Designing an antibody against a bacterial HTH cro/C1-type domain

The target is a bacterial HTH cro/C1-type domain-containing protein. The binder, an antibody Fv, covers a largely polar surface of helices and adjoining loops, studded with arginines. None of these binders has been made or assayed, so all structures and binding effects are computed.

Target sequence: MVKNIKFDDDLKARLEDPEFKADFDRESNKLEAAIVISQARESAGLTQRDLAAKAGVPQSTVARIERGDNTSFETLGKIATALGKRIKLSLV

Starting heavy and light chains: VH: EVQLVQSGAEVKKPGESLKISCKGSGYTFTDYSIGWVRQMPGKGLEWMGIIYIDESIIRYSPSFQGQVTISADKSISTAYLQWSSLKASDTAMYYCARSHDDSLALAFWGQGTLVTVSS VL: DIQMTQSPSSLSASVGDRVTITCRASQSITSDLNWYQQKPGKAPKLLIYAASKLESGVPSRFSGSGSGTDFTLTISSLQPEDFATYYCQQDISYPFTFGQGTKVEVK

This is the structural model for those sequences.
Amino acid sequence: MVKNIKFDDDLKARLEDPEFKADFDRESNKLEAAIVISQARESAGLTQRDLAAKAGVPQSTVARIERGDNTSFETLGKIATALGKRIKLSLV
Amino acid sequence: EVQLVQSGAEVKKPGESLKISCKGSGYTFTDYSIGWVRQMPGKGLEWMGIIYIDESIIRYSPSFQGQVTISADKSISTAYLQWSSLKASDTAMYYCARSHDDSLALAFWGQGTLVTVSS
Amino acid sequence: DIQMTQSPSSLSASVGDRVTITCRASQSITSDLNWYQQKPGKAPKLLIYAASKLESGVPSRFSGSGSGTDFTLTISSLQPEDFATYYCQQDISYPFTFGQGTKVEVK
């Protein structure tokens, strides 16, 4: 049966569309940032309010980022510094 | 003490516009989000949308997208829910609520605004 | 949208009973699940957030458990003030949907 092969081929075809690929990459980047921030905050034993206070941002900004909403690099930098971390960028 | 005080009950006719308010006090208004929740008579709770006050970022439930407008005025610590043209099916209790310190859970609630839309 | 289904829709109980209410998500919400109590004519009140964290001022007879798709609110010994409607809500993905509610009534 070839049903499973059809799905993989369909995704590959969609990714050849530059607009679809750009949207796919943007959503993937947001989710990765959300996961990293959430894990680092919980590992540090901080509430979202604690982290927000340390970073100098609204608590709702931390909550929103951890749900995968978009944010600025400047805001991520403030959060990383508050966690005692540095942002490492890799383009893949 | 965190308080959310909503505007008073409204009786309207179909086709009329309406803007109801939710004033926050006892906290830094721009630090938290405000969510809006509908409860039709005898029914459960329905999430309508959220505003992240400082950035003015708004997210709607698909069921309410294009049906209402959520906004805020930071200078008077007030959030708004607005209809351009009310329908009879908009008859409901409307709550605003502020997010929790550690999540988007709705920790502090306004008293509700009853909106009645009838011919 | 993530659908939240509560069971049962209503139940009858006596003071002192152990009450269990369940909430099922249509897909994993990790532990991003809140519980609310609402009495007639009143605004809802947050009881539990993040599946198991008790809100300030909520009596310890209330507890929440679960992760993924299956969640439970437990009242260890029902008190007269606990007769109310209870709602679960997920807050992992927009829209932050509520369950349909569970009414706890006097037997």

Numbering is sequential along each chain. Binder residues are marked heavy-chain or light-chain, and unmarked residues belong to the target. Initially, heavy-chain CDR-H3 reaches Arg41, Gln48 and Arg49, CDR-H1 lies against Gln59 and Ser60, CDR-H2 meets Pro58 and Arg64, and the light chain meets Arg67 and Asp69. Each variant is built on the running best, beginning with this design.

Variant 1. With heavy-chain threonine 30 to isoleucine and serine 99 to threonine, plus light-chain aspartate 32 to asparagine and tyrosine 94 to arginine, the predicted bond with the target is weaker than in the running best. No reliable pose emerges. Light-chain Asp32 had formed a salt bridge with Arg67, and light-chain Tyr94 a hydrogen bond with Asp69. Removing negative charge and adding positive charge near Arg67 may be unfavorable.

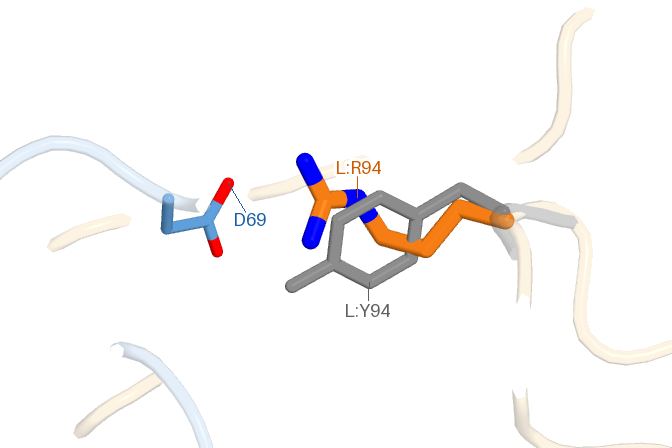
Light-chain tyrosine 94 to arginine near Asp69, overlaid on the earlier pose, with the old side chain gray, the new one orange and target residues blue. Only one of the repeated predictions is pictured each time, with dashes for its possible hydrogen bonds; some don't hold up in repeat predictions, and the text doesn't count them.

Variant 2. Heavy-chain glutamate 55 to aspartate and leucine 104 to glutamine, with light-chain aspartate 91 to threonine and isoleucine 92 to arginine, bring a predicted gain in complex formation. Heavy-chain Asp55 keeps the Arg64 salt bridge, while heavy-chain Gln104 still rests on Ala63 and adds a hydrogen bond to Arg67. Light-chain Arg92 bonds to the Arg67 backbone, and light-chain Tyr94 gains a hydrogen bond to that residue. These contacts may outweigh the lost salt bridges from light-chain Asp91 to Arg67 and heavy-chain Arg59 to Asp69. All four substitutions enter the running best.

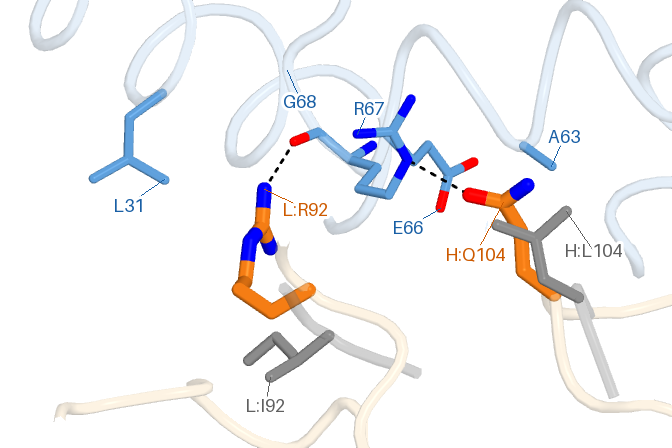
Heavy-chain leucine 104 to glutamine and light-chain isoleucine 92 to arginine, with Ala63 and Arg67.

Variant 3. Our model suggests that heavy-chain aspartate 31 to isoleucine and aspartate 101 to tryptophan greatly hinder recognition of the target. Heavy-chain Asp31 had made backbone hydrogen bonds with Gln59 and Ser60, and heavy-chain Asp101 had held Arg49 through both backbone and charge. The new pose is uncertain, but tryptophan cannot replace that salt bridge.

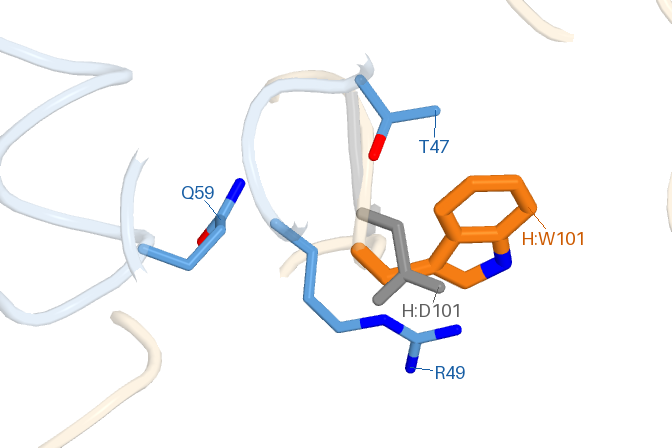
Heavy-chain aspartate 101 to tryptophan, with Thr47, Arg49 and Gln59.

Variant 4. If heavy-chain tyrosine 52 to serine and aspartate 101 to isoleucine are introduced, binding is expected to weaken sharply. The model cannot place this binder reliably. Serine lacks the ring that lay against Ser60 and Arg64, and isoleucine again leaves Arg49 without its acidic partner. Either could be responsible.

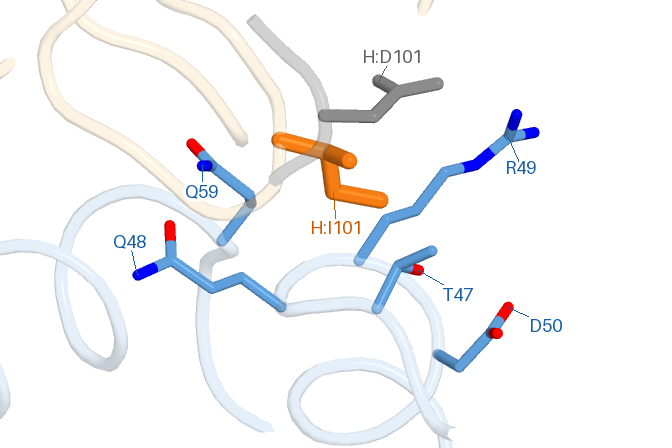
Heavy-chain aspartate 101 to isoleucine near Arg49 and Gln59, overlaid on the earlier pose.

Variant 5. In the variant with heavy-chain serine 103 to glycine and light-chain lysine 53 to asparagine, the modelled bond is much weaker than in the running best. Heavy-chain Ser103 had bonded to Gln48 through its backbone, and light-chain Lys53 only grazed Glu42. Glycine may loosen CDR-H3, although there is no dependable pose to confirm this.

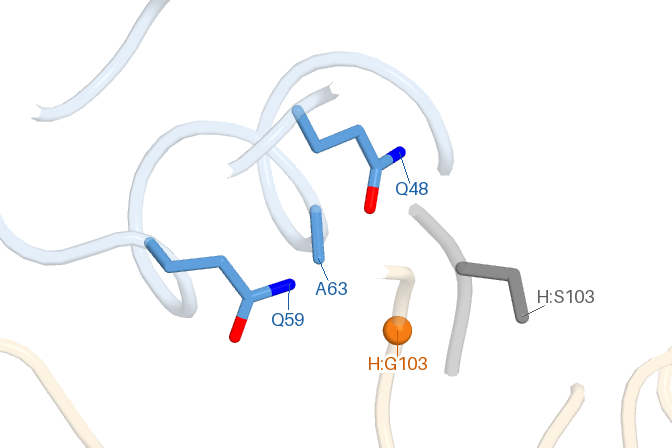
Heavy-chain serine 103 to glycine, with Gln48, Gln59 and Ala63.

Variant 6. For heavy-chain aspartate 55 to glutamate with light-chain arginine 92 to tyrosine, the computed consequence is a large loss in complex formation. The old residues engaged Arg64 and the Arg67 backbone, respectively, and the new pose is unresolved. Glutamate formed the Arg64 salt bridge in the starting design, so the tyrosine or the combination seems the likelier cause.

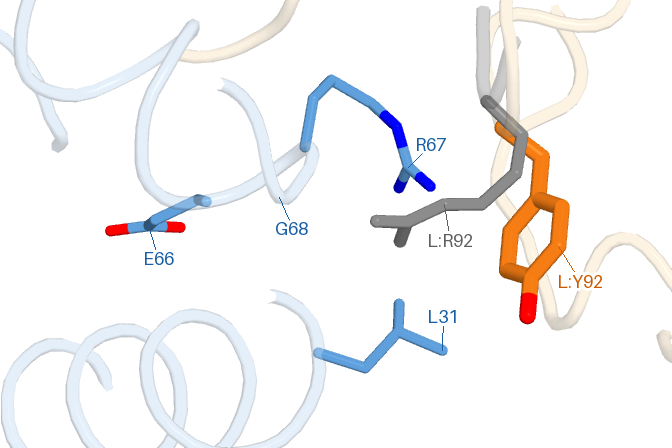
Light-chain arginine 92 to tyrosine, with Leu31, Glu66 and Arg67.

Variant 7. The model suggests that heavy-chain tyrosine 32 to glutamine, serine 99 to threonine, aspartate 102 to tryptophan and serine 103 to threonine severely hinder recognition. No trustworthy pose results. Heavy-chain Asp102 had paired with Arg41, touched Thr47 and bonded to the Gln48 backbone, a polar niche that probably suits tryptophan poorly. The heavy-chain Tyr32 ring against Gln59 is also removed.

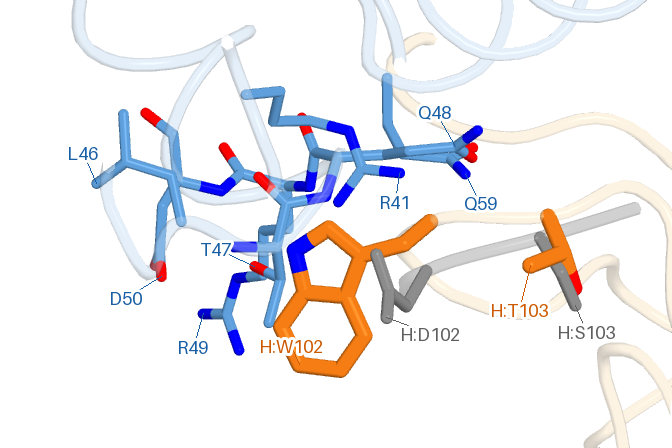
Heavy-chain aspartate 102 to tryptophan and serine 103 to threonine near Arg41, Thr47 and Gln48, overlaid on the earlier pose.

Variant 8. If the binder receives heavy-chain tyrosine 32 to asparagine and serine 99 to threonine, plus light-chain arginine 92 to isoleucine and tyrosine 94 to lysine, predicted binding falls steeply. The pose is uncertain. The substitutions remove the ring against Gln59 and both light-chain side chains that bonded to Arg67, and the lysine may repel that arginine.

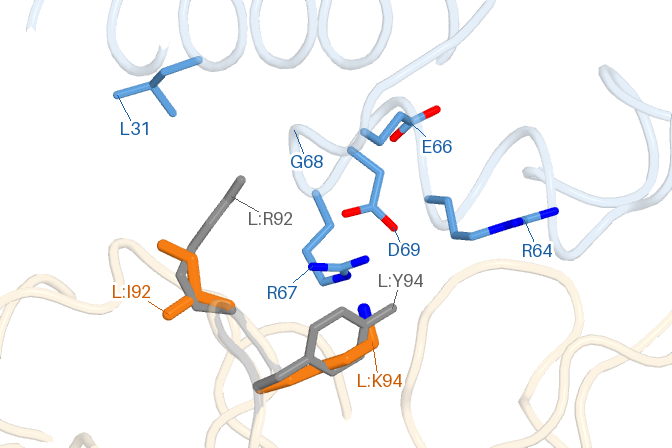
Light-chain arginine 92 to isoleucine and tyrosine 94 to lysine near Arg67 and Asp69, overlaid on the earlier pose.

Variant 9. With heavy-chain threonine 30 to leucine and aspartate 54 to methionine, the predicted bond is far weaker than in the running best. Heavy-chain Asp54 had rested against Pro58, which heavy-chain Thr30 only brushed. Hydrophobic groups might seem suited to a proline, yet no reliable pose emerges, and these modest contacts do not explain the loss.

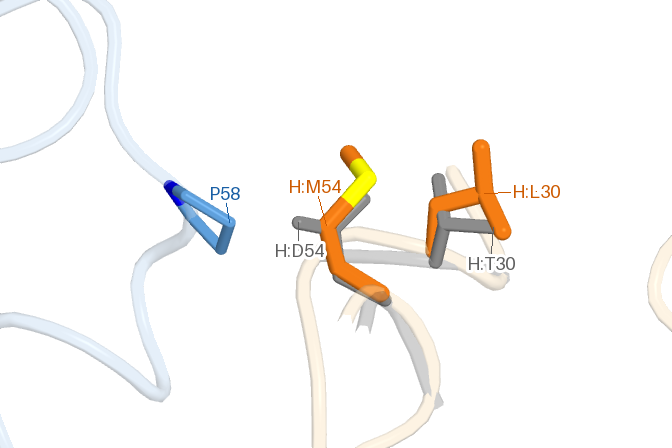
Heavy-chain aspartate 54 to methionine and threonine 30 to leucine, with Pro58.

Variant 10. Heavy-chain glutamine 104 to glutamate with light-chain isoleucine 29 to valine yields a computed gain in complex formation. Glutamate keeps the Ala63 contact and turns the hydrogen bond with Arg67 into a salt bridge. Heavy-chain Tyr52 also gains a hydrogen bond to Arg67, while light-chain Arg92 stops packing against it. The added charge is the likely cause, since light-chain residue 29 has no steady contact in either form. Both substitutions join the running best.

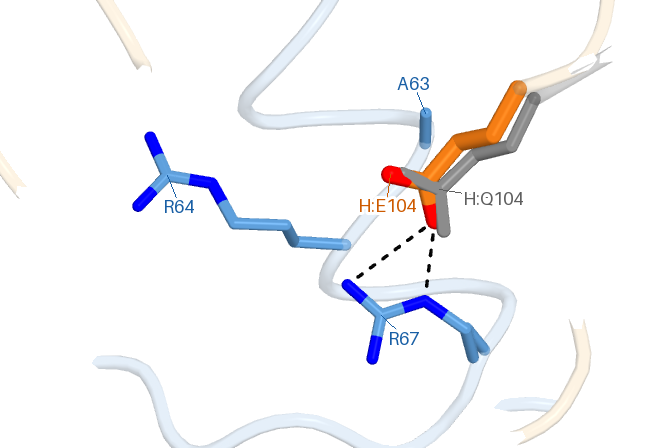
Heavy-chain glutamine 104 to glutamate, with Ala63, Arg64 and Arg67.

Variant 11. Our model suggests that heavy-chain aspartate 31 to histidine and glutamate 104 to valine strongly hinder recognition. The complex has no dependable pose. Valine cannot form the Arg67 salt bridge, and histidine may disturb the backbone bonds to Gln59 and Ser60.

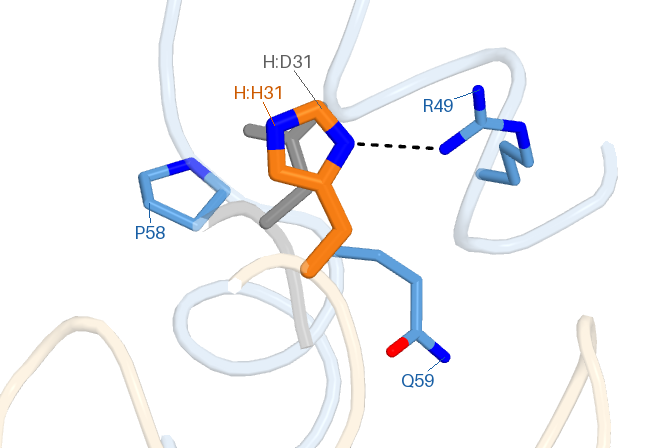
Heavy-chain aspartate 31 to histidine, with Arg49, Pro58 and Gln59.

Variant 12. If heavy-chain tyrosine 32 to glutamate and aspartate 102 to phenylalanine are introduced, binding is predicted to weaken greatly. The pose is unresolved. As in variant 7, Gln59 loses its neighboring ring and Arg41 loses its acidic partner, so the two effects cannot be separated.

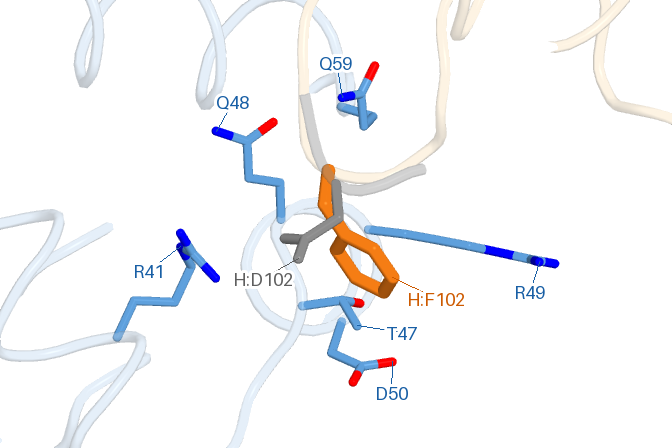
Heavy-chain aspartate 102 to phenylalanine near Arg41, Thr47 and Gln48, overlaid on the earlier pose.

Variant 13. With heavy-chain isoleucine 53 to proline and light-chain aspartate 32 to serine, the modelled bond is stronger than in the running best. Neither position touches the target steadily before or after, as light-chain Asp32 has already lost its original salt bridge. Contacts therefore do not explain the gain, though proline might stiffen CDR-H2. Both substitutions are carried forward.

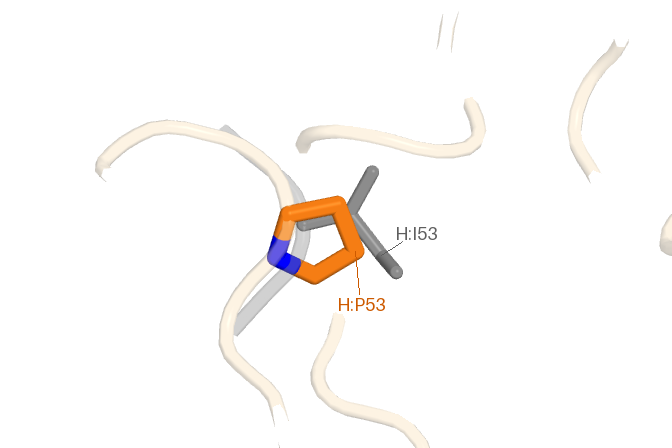
Heavy-chain isoleucine 53 to proline, with no target residue near enough to draw.

Variant 14. For heavy-chain aspartate 55 to glutamate and isoleucine 57 to asparagine, with light-chain threonine 30 to serine and arginine 92 to tyrosine, the predicted consequence is a large loss. Heavy-chain Glu55 only skims Arg64, losing the salt bridge, and light-chain Tyr92 loses the hydrogen bond to the Arg67 backbone. The other two positions make little or no contact in either form. This implicates the same pair as variant 6.

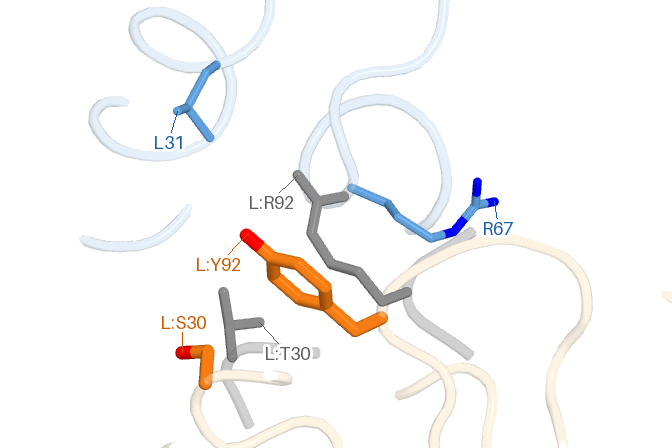
Light-chain arginine 92 to tyrosine and threonine 30 to serine, with Leu31 and Arg67.

Variant 15. The model suggests that heavy-chain tyrosine 32 to aspartate and glutamate 104 to arginine greatly hinder recognition. No reliable pose is found. The charge reversal probably replaces attraction to Arg67 with repulsion, and the ring against Gln59 is again missing.

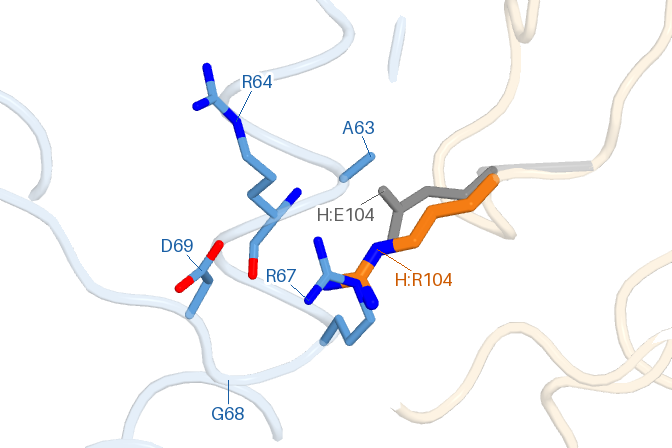
Heavy-chain glutamate 104 to arginine near Ala63, Arg64 and Arg67, overlaid on the earlier pose.

Variant 16. If heavy-chain aspartate 31 to serine, serine 33 to tryptophan, tyrosine 52 to phenylalanine and serine 103 to asparagine are introduced, binding is expected to drop sharply. Phenylalanine lacks the hydroxyl for bonding to Arg67, tryptophan may crowd Ser60, and the other substitutions may shift backbone bonds to Gln48, Gln59 and Ser60. With the pose uncertain, these remain inferences.

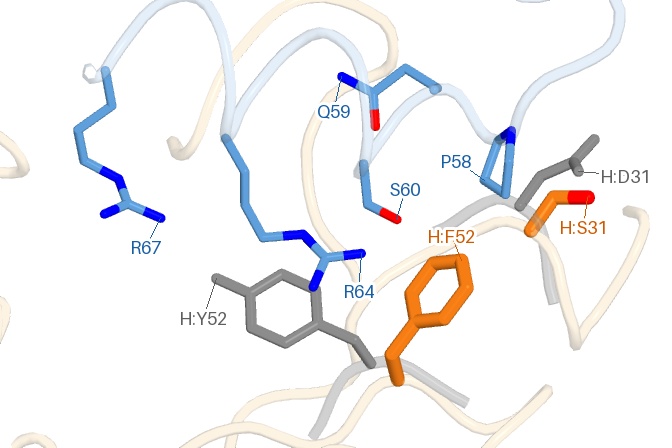
Heavy-chain tyrosine 52 to phenylalanine and aspartate 31 to serine near Gln59, Ser60 and Arg67, overlaid on the earlier pose.

The overall best is variant 13, which includes the substitutions of variants 2 and 10. It is predicted to bind far better than the starting design, with moderate confidence in its interface.

Final heavy and light chains: VH: EVQLVQSGAEVKKPGESLKISCKGSGYTFTDYSIGWVRQMPGKGLEWMGIIYPDDSIIRYSPSFQGQVTISADKSISTAYLQWSSLKASDTAMYYCARSHDDSEALAFWGQGTLVTVSS VL: DIQMTQSPSSLSASVGDRVTITCRASQSVTSSLNWYQQKPGKAPKLLIYAASKLESGVPSRFSGSGSGTDFTLTISSLQPEDFATYYCQQTRSYPFTFGQGTKVEVK

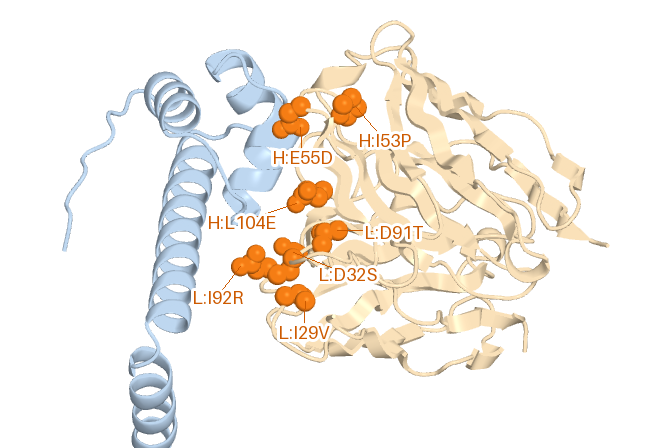
The whole final complex, with the target pale blue, the binder pale orange and side chains that differ from the start as orange spheres.

For this target, the predictions favor acidic partners for its arginines: heavy-chain Asp102 for Arg41, Asp101 for Arg49, Asp55 for Arg64 and Glu104 for Arg67. Around Arg67, they also favor hydrogen bonds from heavy-chain Tyr52 and light-chain Arg92 and Tyr94, with light-chain Phe96 packed alongside. Light-chain Lys53 adds a salt bridge to Glu42.

Along Gln48, Gln59 and Ser60, the favored design keeps the backbone hydrogen bonds of heavy-chain Asp31, His100 and Ser103, and the ring of heavy-chain Tyr32. Because substitutions always came in groups, individual contributions remain uncertain. Still, the predictions argue against replacing the interface acids with hydrophobic residues, removing the contacting tyrosines, or placing a positive charge at heavy-chain 104 or light-chain 94.